The target was a helix-turn-helix family protein from Desulfosporosinus sp. OT, possibly a single domain of it: MEYISCGDEMNRIQEIMDKHGWKQKDLARMTRLDQGDISRYINEKVDISLRNAQKISKATGYPTDYIWPIK

The starting binder was an antibody Fv: VH: QVQLVESGGGLIQPGGSLRLSCAASGFTFSSYAMSWVRQAPGKGLEWVSVIYFNGDTSYADSVKGRFTISRDNSKNTLYLQMNSLRAEDTAVYYCARQGYIAAPLVYWGQGTLVTVSS VL: QSALTQPPSASGSPGQSVTISCTGTSSDEDDYIFVSWYQQHPGKAPKLMIYEVSKRQSGVPDRFSGSKSGNTASLTVSGLQAEDEADYYCSSPIFSEDTIVFGGGTKLTVL

Predicted complex (target, then binder):
Amino acid sequence: MEYISCGDEMNRIQEIMDKHGWKQKDLARMTRLDQGDISRYINEKVDISLRNAQKISKATGYPTDYIWPIK
Amino acid sequence: QVQLVESGGGLIQPGGSLRLSCAASGFTFSSYAMSWVRQAPGKGLEWVSVIYFNGDTSYADSVKGRFTISRDNSKNTLYLQMNSLRAEDTAVYYCARQGYIAAPLVYWGQGTLVTVSS
Amino acid sequence: QSALTQPPSASGSPGQSVTISCTGTSSDEDDYIFVSWYQQHPGKAPKLMIYEVSKRQSGVPDRFSGSKSGNTASLTVSGLQAEDEADYYCSSPIFSEDTIVFGGGTKLTVL
Repeated sequence: MEYISCGDEMNRIQEIMDKHGWKQKDLARMTRLDQGDISRYINEKVDISLRNAQKISKATGYPTDYIWPIK
Repeated sequence: QVQLVESGGGLIQPGGSLRLSCAASGFTFSSYAMSWVRQAPGKGLEWVSVIYFNGDTSYADSVKGRFTISRDNSKNTLYLQMNSLRAEDTAVYYCARQGYIAAPLVYWGQGTLVTVSS
Repeated sequence: QSALTQPPSASGSPGQSVTISCTGTSSDEDDYIFVSWYQQHPGKAPKLMIYEVSKRQSGVPDRFSGSKSGNTASLTVSGLQAEDEADYYCSSPIFSEDTIVFGGGTKLTVL
């Protein structure tokens, strides 16, 4: 069994940002979301609404089930 | 190789309708946003519309209510339905691949000419 | 929103540097962190040169560079060559509208 479980990373937002060299402020501008909320979504401090999840999906070009994998 | 080939341009009278097609190859069409950009003769570039992989669309104000962008992922084809055409719509119409909302337009077709004239 | 403003023309001699400006109307300079530049030769589709202000597209010579200050983006072509004679367009997304705007274009002449 792997040491790191499938749930260790609940979302791939930081992975996507790293691939593109985007900072949190860049993603906030692209999604029209508050930068503090972007930080909270990345770190899973708050639940994300379907509407806001769709803004991230549309802005980044990744489907929601890629960014938030179902377990 | 990524290839985009527009078709469907031609001469049409004001008030008429025309549908443009863009055949895509060399990439997974269903994964990308696609845009139309136009250029009137002797003029600059004007962005027209985008369709995202999830089906969401957006339009320039100059074409809202008259133009409809769509895609058929099973045919790797992008469309632009142009209704209520005006002389000001005369342009070369390019399709372009757009990857993300701020993404540059890296791949372009060679364009198809639409002329709206009596 | 209309408005990325470029000079209608620019010129330089071979080997010199030319800078083309692209000025937006928003007072929020973070509205311009995704400016792109396109080159267009007569009868051809535009070619992406610079994206995200200063990143060169693959295959673009390093004598093409981009920058911004405030609401003005700039394309600099150094070591000017005859084939650089073309029209140049800047573009920026308008995230509030989910649209893209192009500048009016600059005709670069190599003297």

The site consisted of helices and adjoining loops, where target residues Trp22 and Met30 offered nonpolar surface and Arg29 and Lys58 offered positive charge. Binder residues carry H: or L: for the heavy or light chain and are numbered sequentially along each, while target residues have no prefix. At the start, H:Phe53 lay against Ser57, Gly61, Tyr62 and Pro63, CDR-H3 reached Trp22, Met30 and Ala59, and L:Asp28, L:Asp30 and L:Asp31 gathered around Arg29. All structures and outcomes here were predicted by computation, and none was measured at the bench.

Round 1 changed H:Tyr100 to His and L:Asp98 to Glu, a pair predicted to be helpful. In CDR-H3, the smaller ring kept Trp22 and Thr60 and exchanged His20 for Met30. In CDR-L3, glutamate preserved the salt bridge to Lys58 and also lay against Arg32, pairing with its charge. The extra methylene plausibly let the carboxylate serve both basic residues, though either mutation could have supplied the gain. Both were carried forward in the current lead.

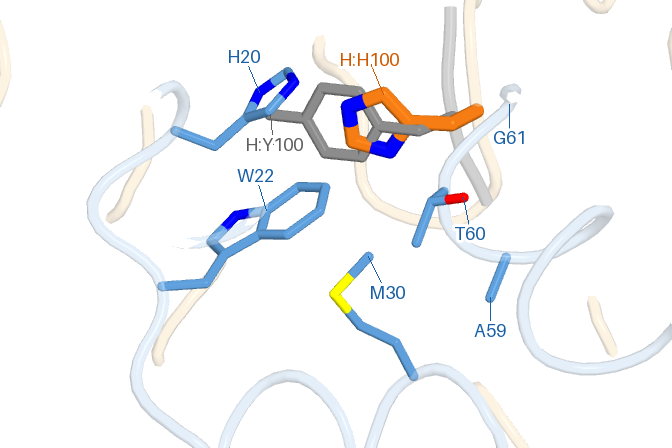
H:Tyr100 to His, with the old side chain gray, the new one orange, and target residues including His20, Trp22, Met30 and Thr60 blue. Dashes in these pictures mark polar contacts in a single prediction; the text goes by what most predictions agree on, which may be fewer bonds.

In round 2, H:Asp56 to Trp and L:Asp30 to Gln were predicted to be very harmful. H:Asp56, in CDR-H2, had formed a salt bridge with Lys58, and L:Asp30, in CDR-L1, had done so with Lys25 and Arg29. The mutant could not be placed reliably, so its contacts were unknown, but removing acids opposite a basic surface was a likely cause.

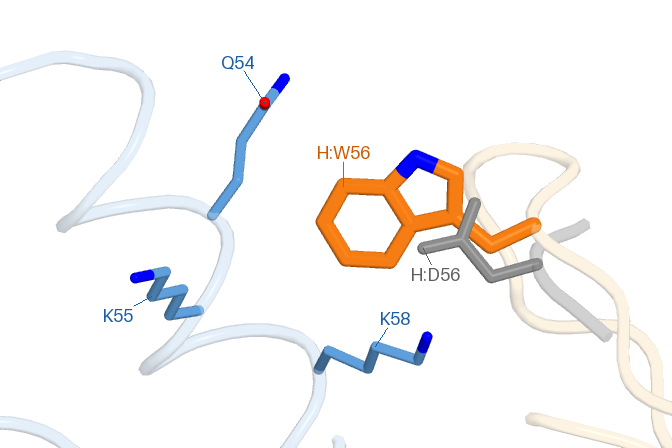
H:Asp56 to Trp, beside target Gln54, Lys55 and Lys58.

Round 3 took H:His100 back to Tyr and H:Ile101 to Pro, and the prediction was harmful. Tyrosine met His20 and Gly61 instead of Trp22, Met30 and Thr60. Isoleucine had rested on Met30 and Ala59, with a main-chain hydrogen bond to the latter, whereas proline only grazed Ala59. Proline has no amide hydrogen and constrains the backbone, which may have suited this loop poorly.

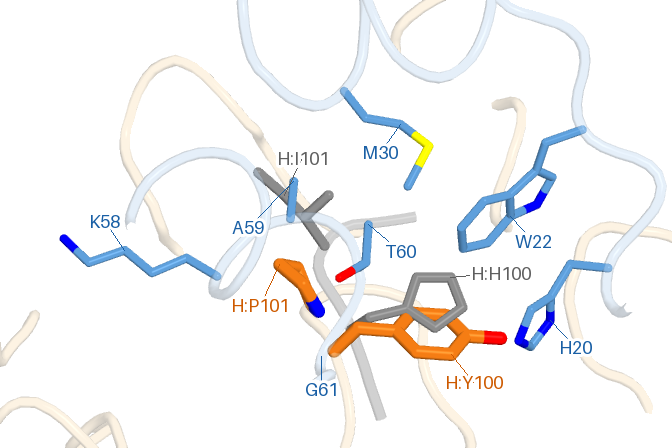
H:His100 to Tyr and H:Ile101 to Pro, among target His20, Trp22, Met30, Ala59 and Gly61.

H:Tyr52 to Trp and H:Ala103 to Gly, in round 4, were predicted to be helpful. The larger CDR-H2 ring lay against Lys58 as tyrosine had, and neither residue at H:103 held a lasting contact. The differences appeared nearby: H:His100 now touched Ala59 and hydrogen-bonded to its backbone, while the main-chain bond of H:Ile101 moved from Ala59 to Lys58. Glycine may have let CDR-H3 settle differently, or the indole may have covered the lysine's aliphatic stem better. This design became the current lead.

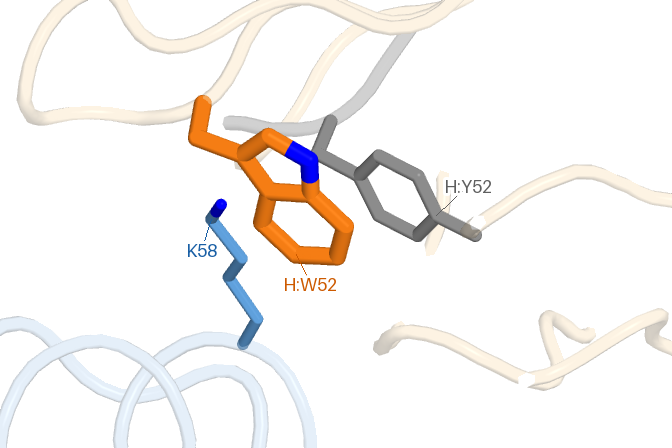
H:Tyr52 to Trp, next to target Lys58.

Round 5 combined H:Ile101 to Leu with L:Glu98 to Tyr and was predicted to be strongly harmful. Leucine lost Met30 and the main-chain bond, merely brushing Lys58 and Ala59. Tyrosine leaned on Lys58 but could not replace the salt bridges to it and Arg32. Hydrogen bonds also vanished from H:His100 to Ala59, L:Glu52 to Trp22 and L:Lys55 to His20, suggesting a disturbance that spread as far as CDR-L2.

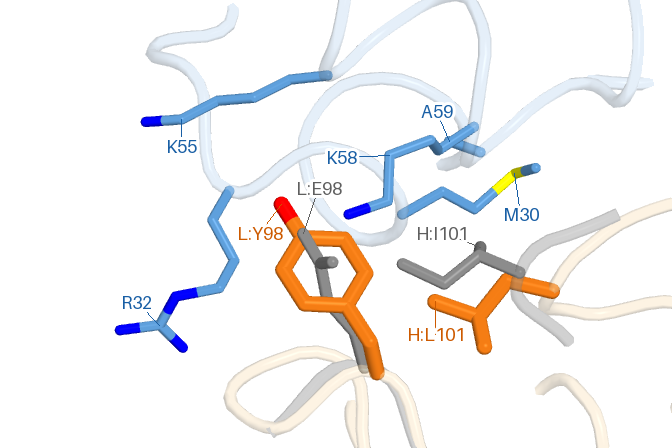
L:Glu98 to Tyr and H:Ile101 to Leu, with target Met30, Arg32, Lys58 and Ala59.

For round 6, H:Ala102 to Met and L:Asp30 to Ser, the predicted effect was very harmful. Serine still touched Arg29, but without the aspartate's salt bridge or backbone hydrogen bond. Methionine, replacing a CDR-H3 alanine with no stable contact, only skimmed Ala59. Meanwhile H:His100 left Trp22 and Ala59 for His20, Gly61 and Tyr62, so both lost charge and a displaced loop may have contributed.

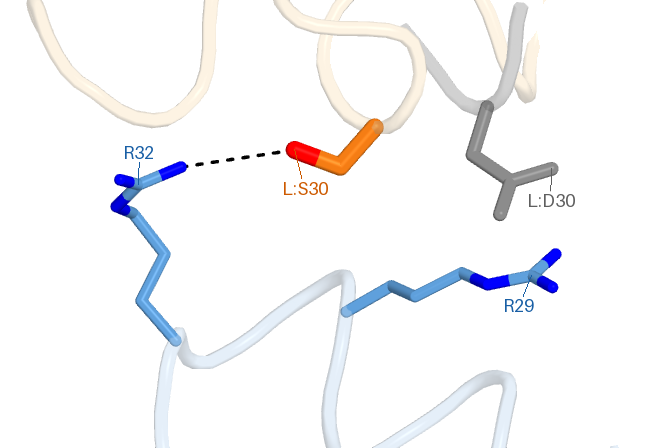
L:Asp30 to Ser near target Arg29 and Arg32, with the old binder superimposed on the new pose.

Round 7 paired H:Ala102 to Met with L:Phe34 to Tyr, also predicted to be severely harmful. In CDR-L1, tyrosine kept Met30 and hydrogen-bonded to Asp26 but gave up Trp22. Methionine made a main-chain bond with Ala59, and H:Trp52 bonded to the Lys58 backbone. Yet H:His100 again abandoned Trp22 and Ala59 for His20 and Gly61. Its shift in both methionine variants suggested that bulk at H:102 moved the loop, at a cost the new hydrogen bonds did not repay.

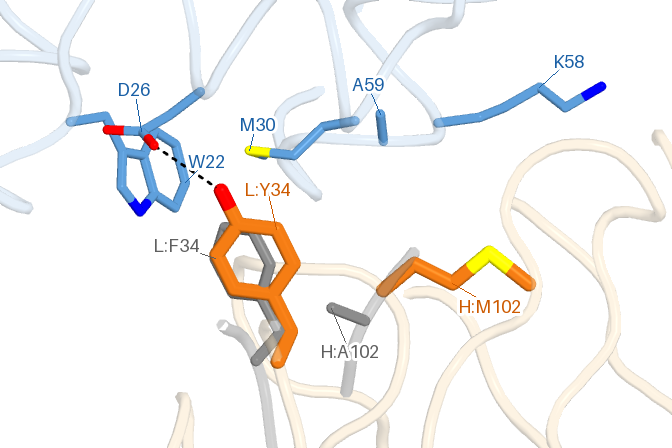
L:Phe34 to Tyr and H:Ala102 to Met, with target Trp22, Asp26, Met30 and Ala59.

In round 8, H:Phe53 to Trp and H:His100 to Ser were predicted to be harmless but no improvement, so the current lead stood. The indole kept all the phenylalanine's partners and added a hydrogen bond to Ser57. Serine lost the histidine's packing and its bond to Ala59. Elsewhere, H:Ile101 slipped off Met30 and L:Ile33 picked up Asp26. Gains and losses may have cancelled, or these contacts may have mattered little.

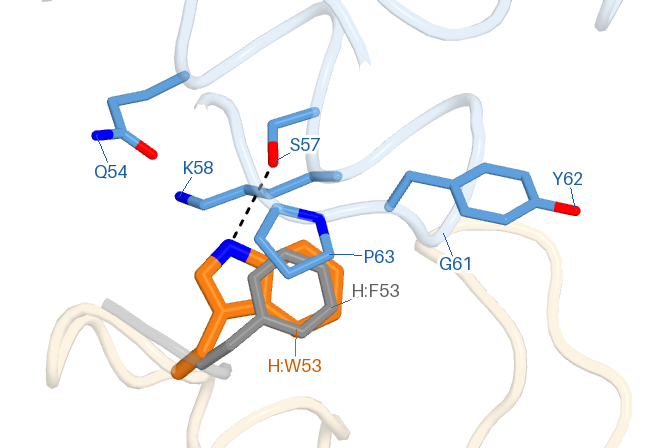
H:Phe53 to Trp, alongside target Ser57, Gly61, Tyr62 and Pro63.

H:Phe53 to Tyr and L:Glu98 back to Asp made up round 9, predicted to be highly harmful. Tyrosine hydrogen-bonded to Ser57 and retained Pro63, but no longer covered Gly61 or Tyr62. The shorter acid paired with Arg32 alone, and L:Ser96 gained a backbone hydrogen bond to that arginine. Aspartate had reached only Lys58 at the start, which supported the idea that spanning both took glutamate's length.

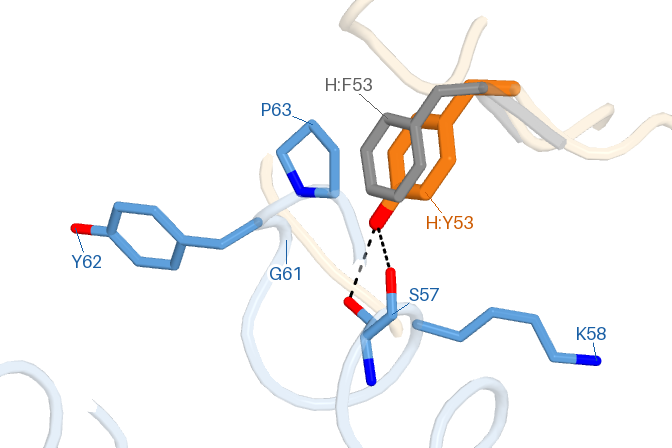
H:Phe53 to Tyr, with target Ser57, Gly61, Tyr62 and Pro63.

Round 10 changed H:Asn54 to Thr and L:Glu98 to Tyr, with a very harmful predicted result. The CDR-H2 asparagine had hydrogen-bonded to Gln54, and the glutamate had linked Arg32 and Lys58. No trustworthy arrangement of the complex emerged, so the lost charge was only a plausible explanation.

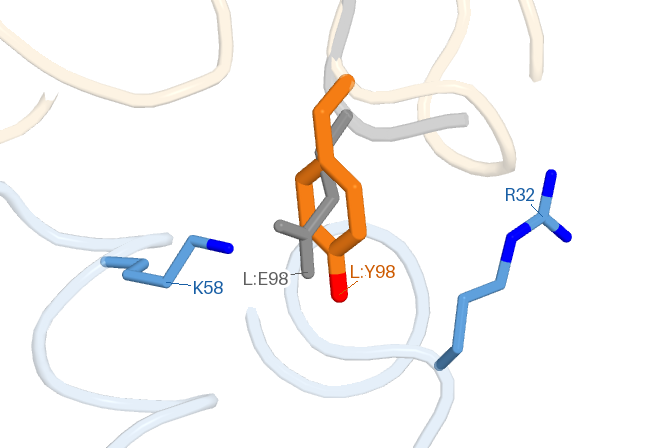
L:Glu98 to Tyr, near target Arg32 and Lys58.

In round 11, H:Asn54 to Asp and L:Glu98 to Asn were predicted to be strongly harmful. The new aspartate traded the Gln54 hydrogen bond for a salt bridge with Lys58, while the neutral asparagine at L:98 found no regular partner. L:Phe95 lost its backbone bond with Arg32, and H:His100 its packing against Ala59. Offering Lys58 an acid elsewhere apparently did not make up for neglecting Arg32.

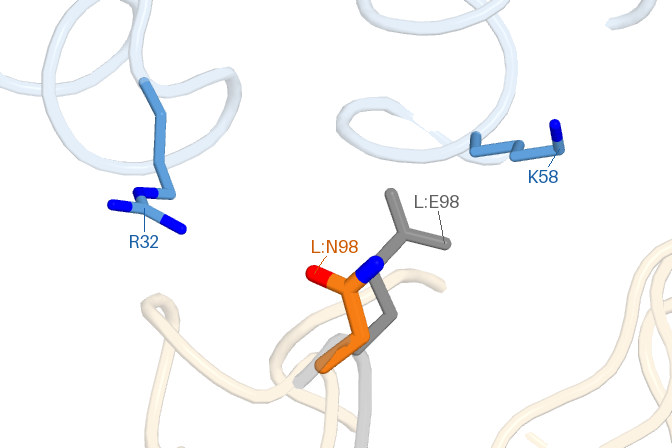
L:Glu98 to Asn, with target Arg32 and Lys58.

Round 12, H:Trp52 to Thr with H:Gly99 to Phe, was predicted to be severely harmful. Tryptophan had covered Lys58, and the CDR-H3 glycine had sat just within reach of Thr60 and Gly61. The mutant's placement was too uncertain to read. Threonine offers much less surface than an indole, and a phenyl ring might have crowded the loop.

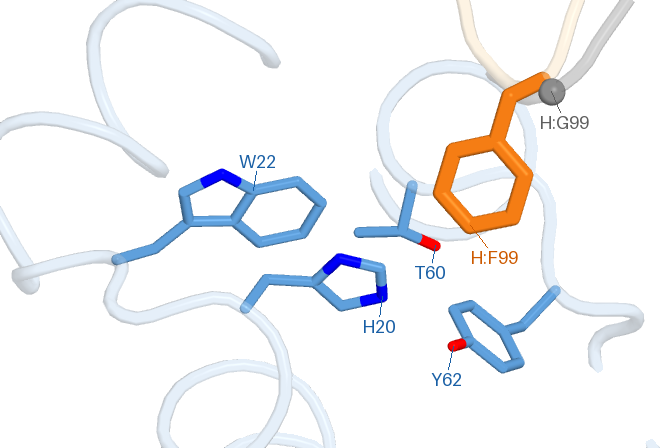
H:Gly99 to Phe, among target His20, Trp22, Thr60 and Tyr62.

Mutating H:His100 to Pro and H:Ile101 to Phe in round 13 was predicted to be very harmful. Both positions lost their hydrogen bonds to the target backbone. Proline made only glancing contact from Thr60 to Tyr62, and phenylalanine lay against His20 instead of Met30, Lys58 and Ala59. Packing of L:Phe95 against Arg29 and L:Glu98 against Arg32 also disappeared, consistent with the whole Fv shifting.

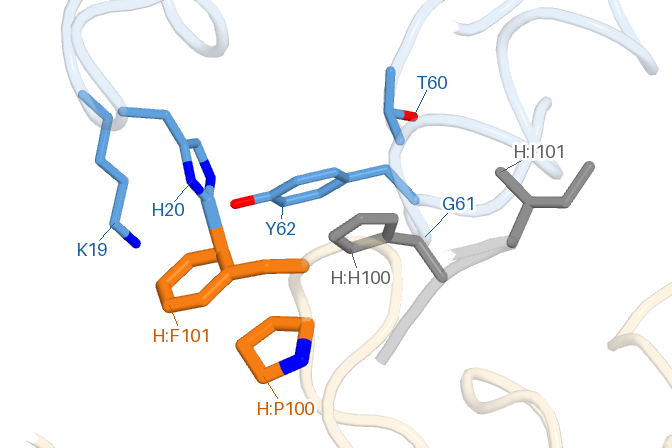
H:His100 to Pro and H:Ile101 to Phe near target His20, Thr60, Gly61 and Tyr62, with the old binder superimposed on the new pose.

Round 14 introduced H:Ile101 to Trp and L:Asp30 to Glu, together predicted to be highly harmful. Tryptophan made main-chain bonds with Lys58 and Ala59, but of the isoleucine's packing partners it kept only Ala59, which H:His100 no longer lay against. Glutamate still touched Arg29 but lost the backbone bond and paired with Lys25 instead. Keeping the charge evidently did not guarantee keeping the partner.

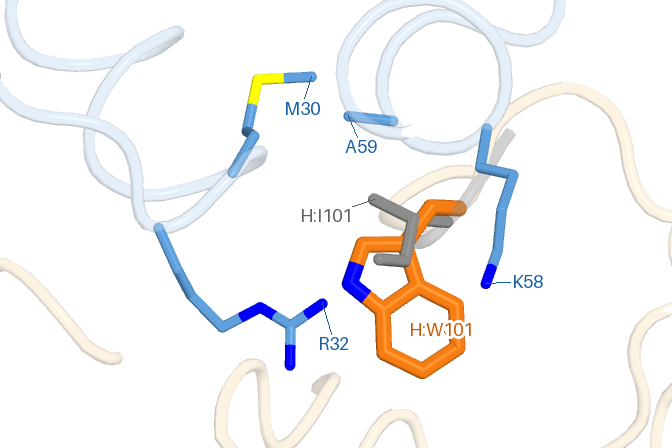
H:Ile101 to Trp, with target Met30, Arg32, Lys58 and Ala59.

In round 15, H:Ser31 to Asn and H:Gly99 to Asp were predicted to be harmless, with essentially no change. The CDR-H1 residue grazed Gly61 and Pro63 before and after, as H:99 did Thr60 and Gly61. These marginal positions seemed to accept modest polar side chains without profiting from them, and neither mutation was kept.

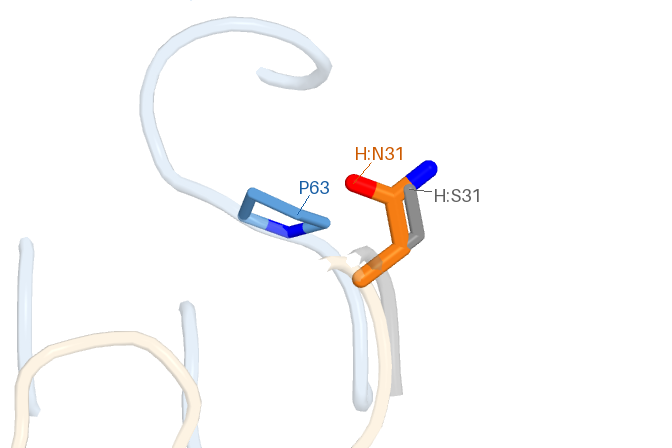
H:Ser31 to Asn, near target Pro63.

H:Asp56 to Tyr and L:Asp31 to Gly, in round 16, were predicted to be very harmful. The aspartates had formed salt bridges with Lys58 and Arg29, respectively. As in round 2, removing acids from both regions left no dependable model of the complex, again pointing to charge pairing without showing which loss mattered more.

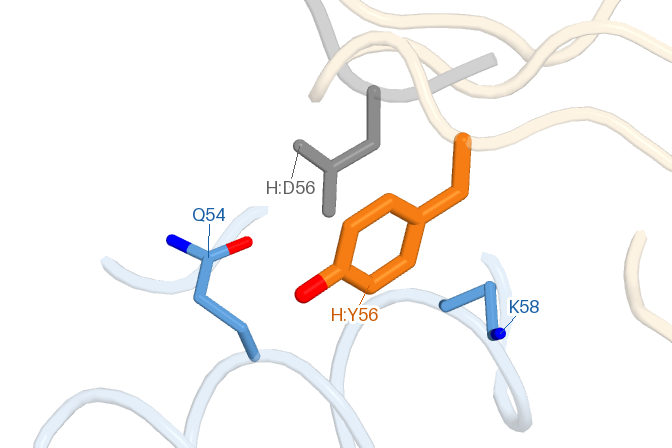
H:Asp56 to Tyr, beside target Gln54 and Lys58.

Round 17 took H:Trp52 to Gln and H:Ile101 to Tyr, a combination predicted to be strongly harmful. Both original residues had pressed against Lys58, and isoleucine against Met30 and Ala59 as well. The new contacts could not be assigned with confidence. A flexible amide was probably a poor substitute for the indole, and tyrosine may have fitted H:101 as badly as the other rings seemed to.

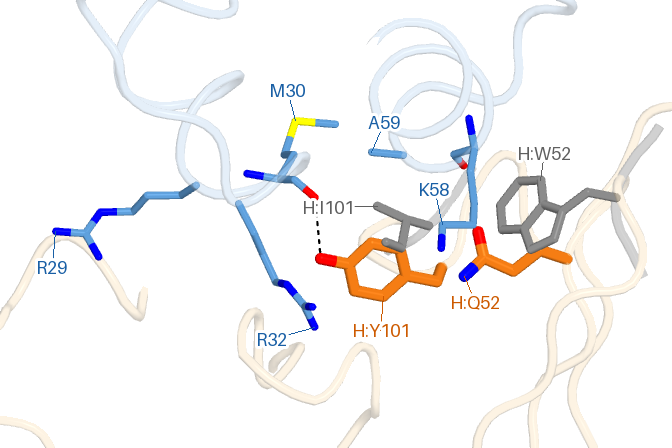
H:Ile101 to Tyr and H:Trp52 to Gln, with target Met30, Lys58 and Ala59.

The best design overall was the one from round 4: VH: QVQLVESGGGLIQPGGSLRLSCAASGFTFSSYAMSWVRQAPGKGLEWVSVIWFNGDTSYADSVKGRFTISRDNSKNTLYLQMNSLRAEDTAVYYCARQGHIAGPLVYWGQGTLVTVSS VL: QSALTQPPSASGSPGQSVTISCTGTSSDEDDYIFVSWYQQHPGKAPKLMIYEVSKRQSGVPDRFSGSKSGNTASLTVSGLQAEDEADYYCSSPIFSEETIVFGGGTKLTVL

It carried H:Tyr52 to Trp, H:Tyr100 to His, H:Ala103 to Gly and L:Asp98 to Glu. It was predicted to be far better than the start, although its modelled interface was only moderately confident.

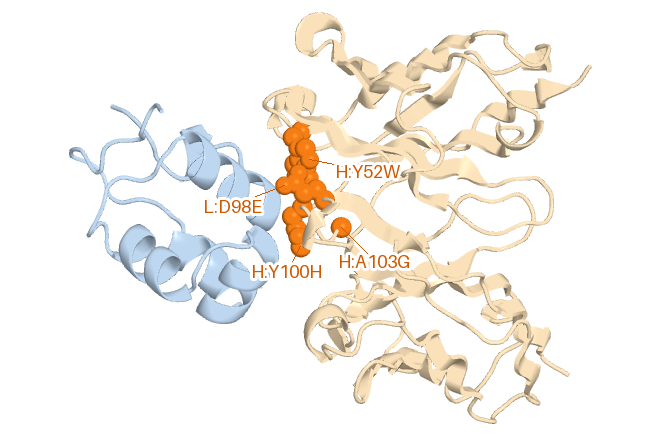
The whole final complex, with the target pale blue, the binder pale orange and the side chains that differ from the start as orange spheres.

Because mutations came in pairs, preferences at single positions remained inferences. The predictions favored acids of the appropriate length facing the target's basic residues: aspartates at L:30 and L:31 beside the untested L:Asp28 at Arg29, aspartate at H:56 for Lys58, and glutamate at L:98 between Arg32 and Lys58. They also favored an aromatic, preferably tryptophan, at H:52 against Lys58, phenylalanine or tryptophan at H:53 over Gly61 to Pro63, and phenylalanine at L:34 on Trp22 and Met30. In CDR-H3, the preferred arrangement was isoleucine at H:101, lying on Met30 and Ala59 and bonded to the target's main chain, followed by small residues at H:102 and H:103. Histidine suited H:100, though serine was tolerated alongside H:Trp53. The predictions argued against neutralizing or resizing those acids, replacing H:Ile101 even with leucine, adding proline or large nonpolar side chains to CDR-H3, and accepting a new hydrogen bond at the price of established packing and salt bridges.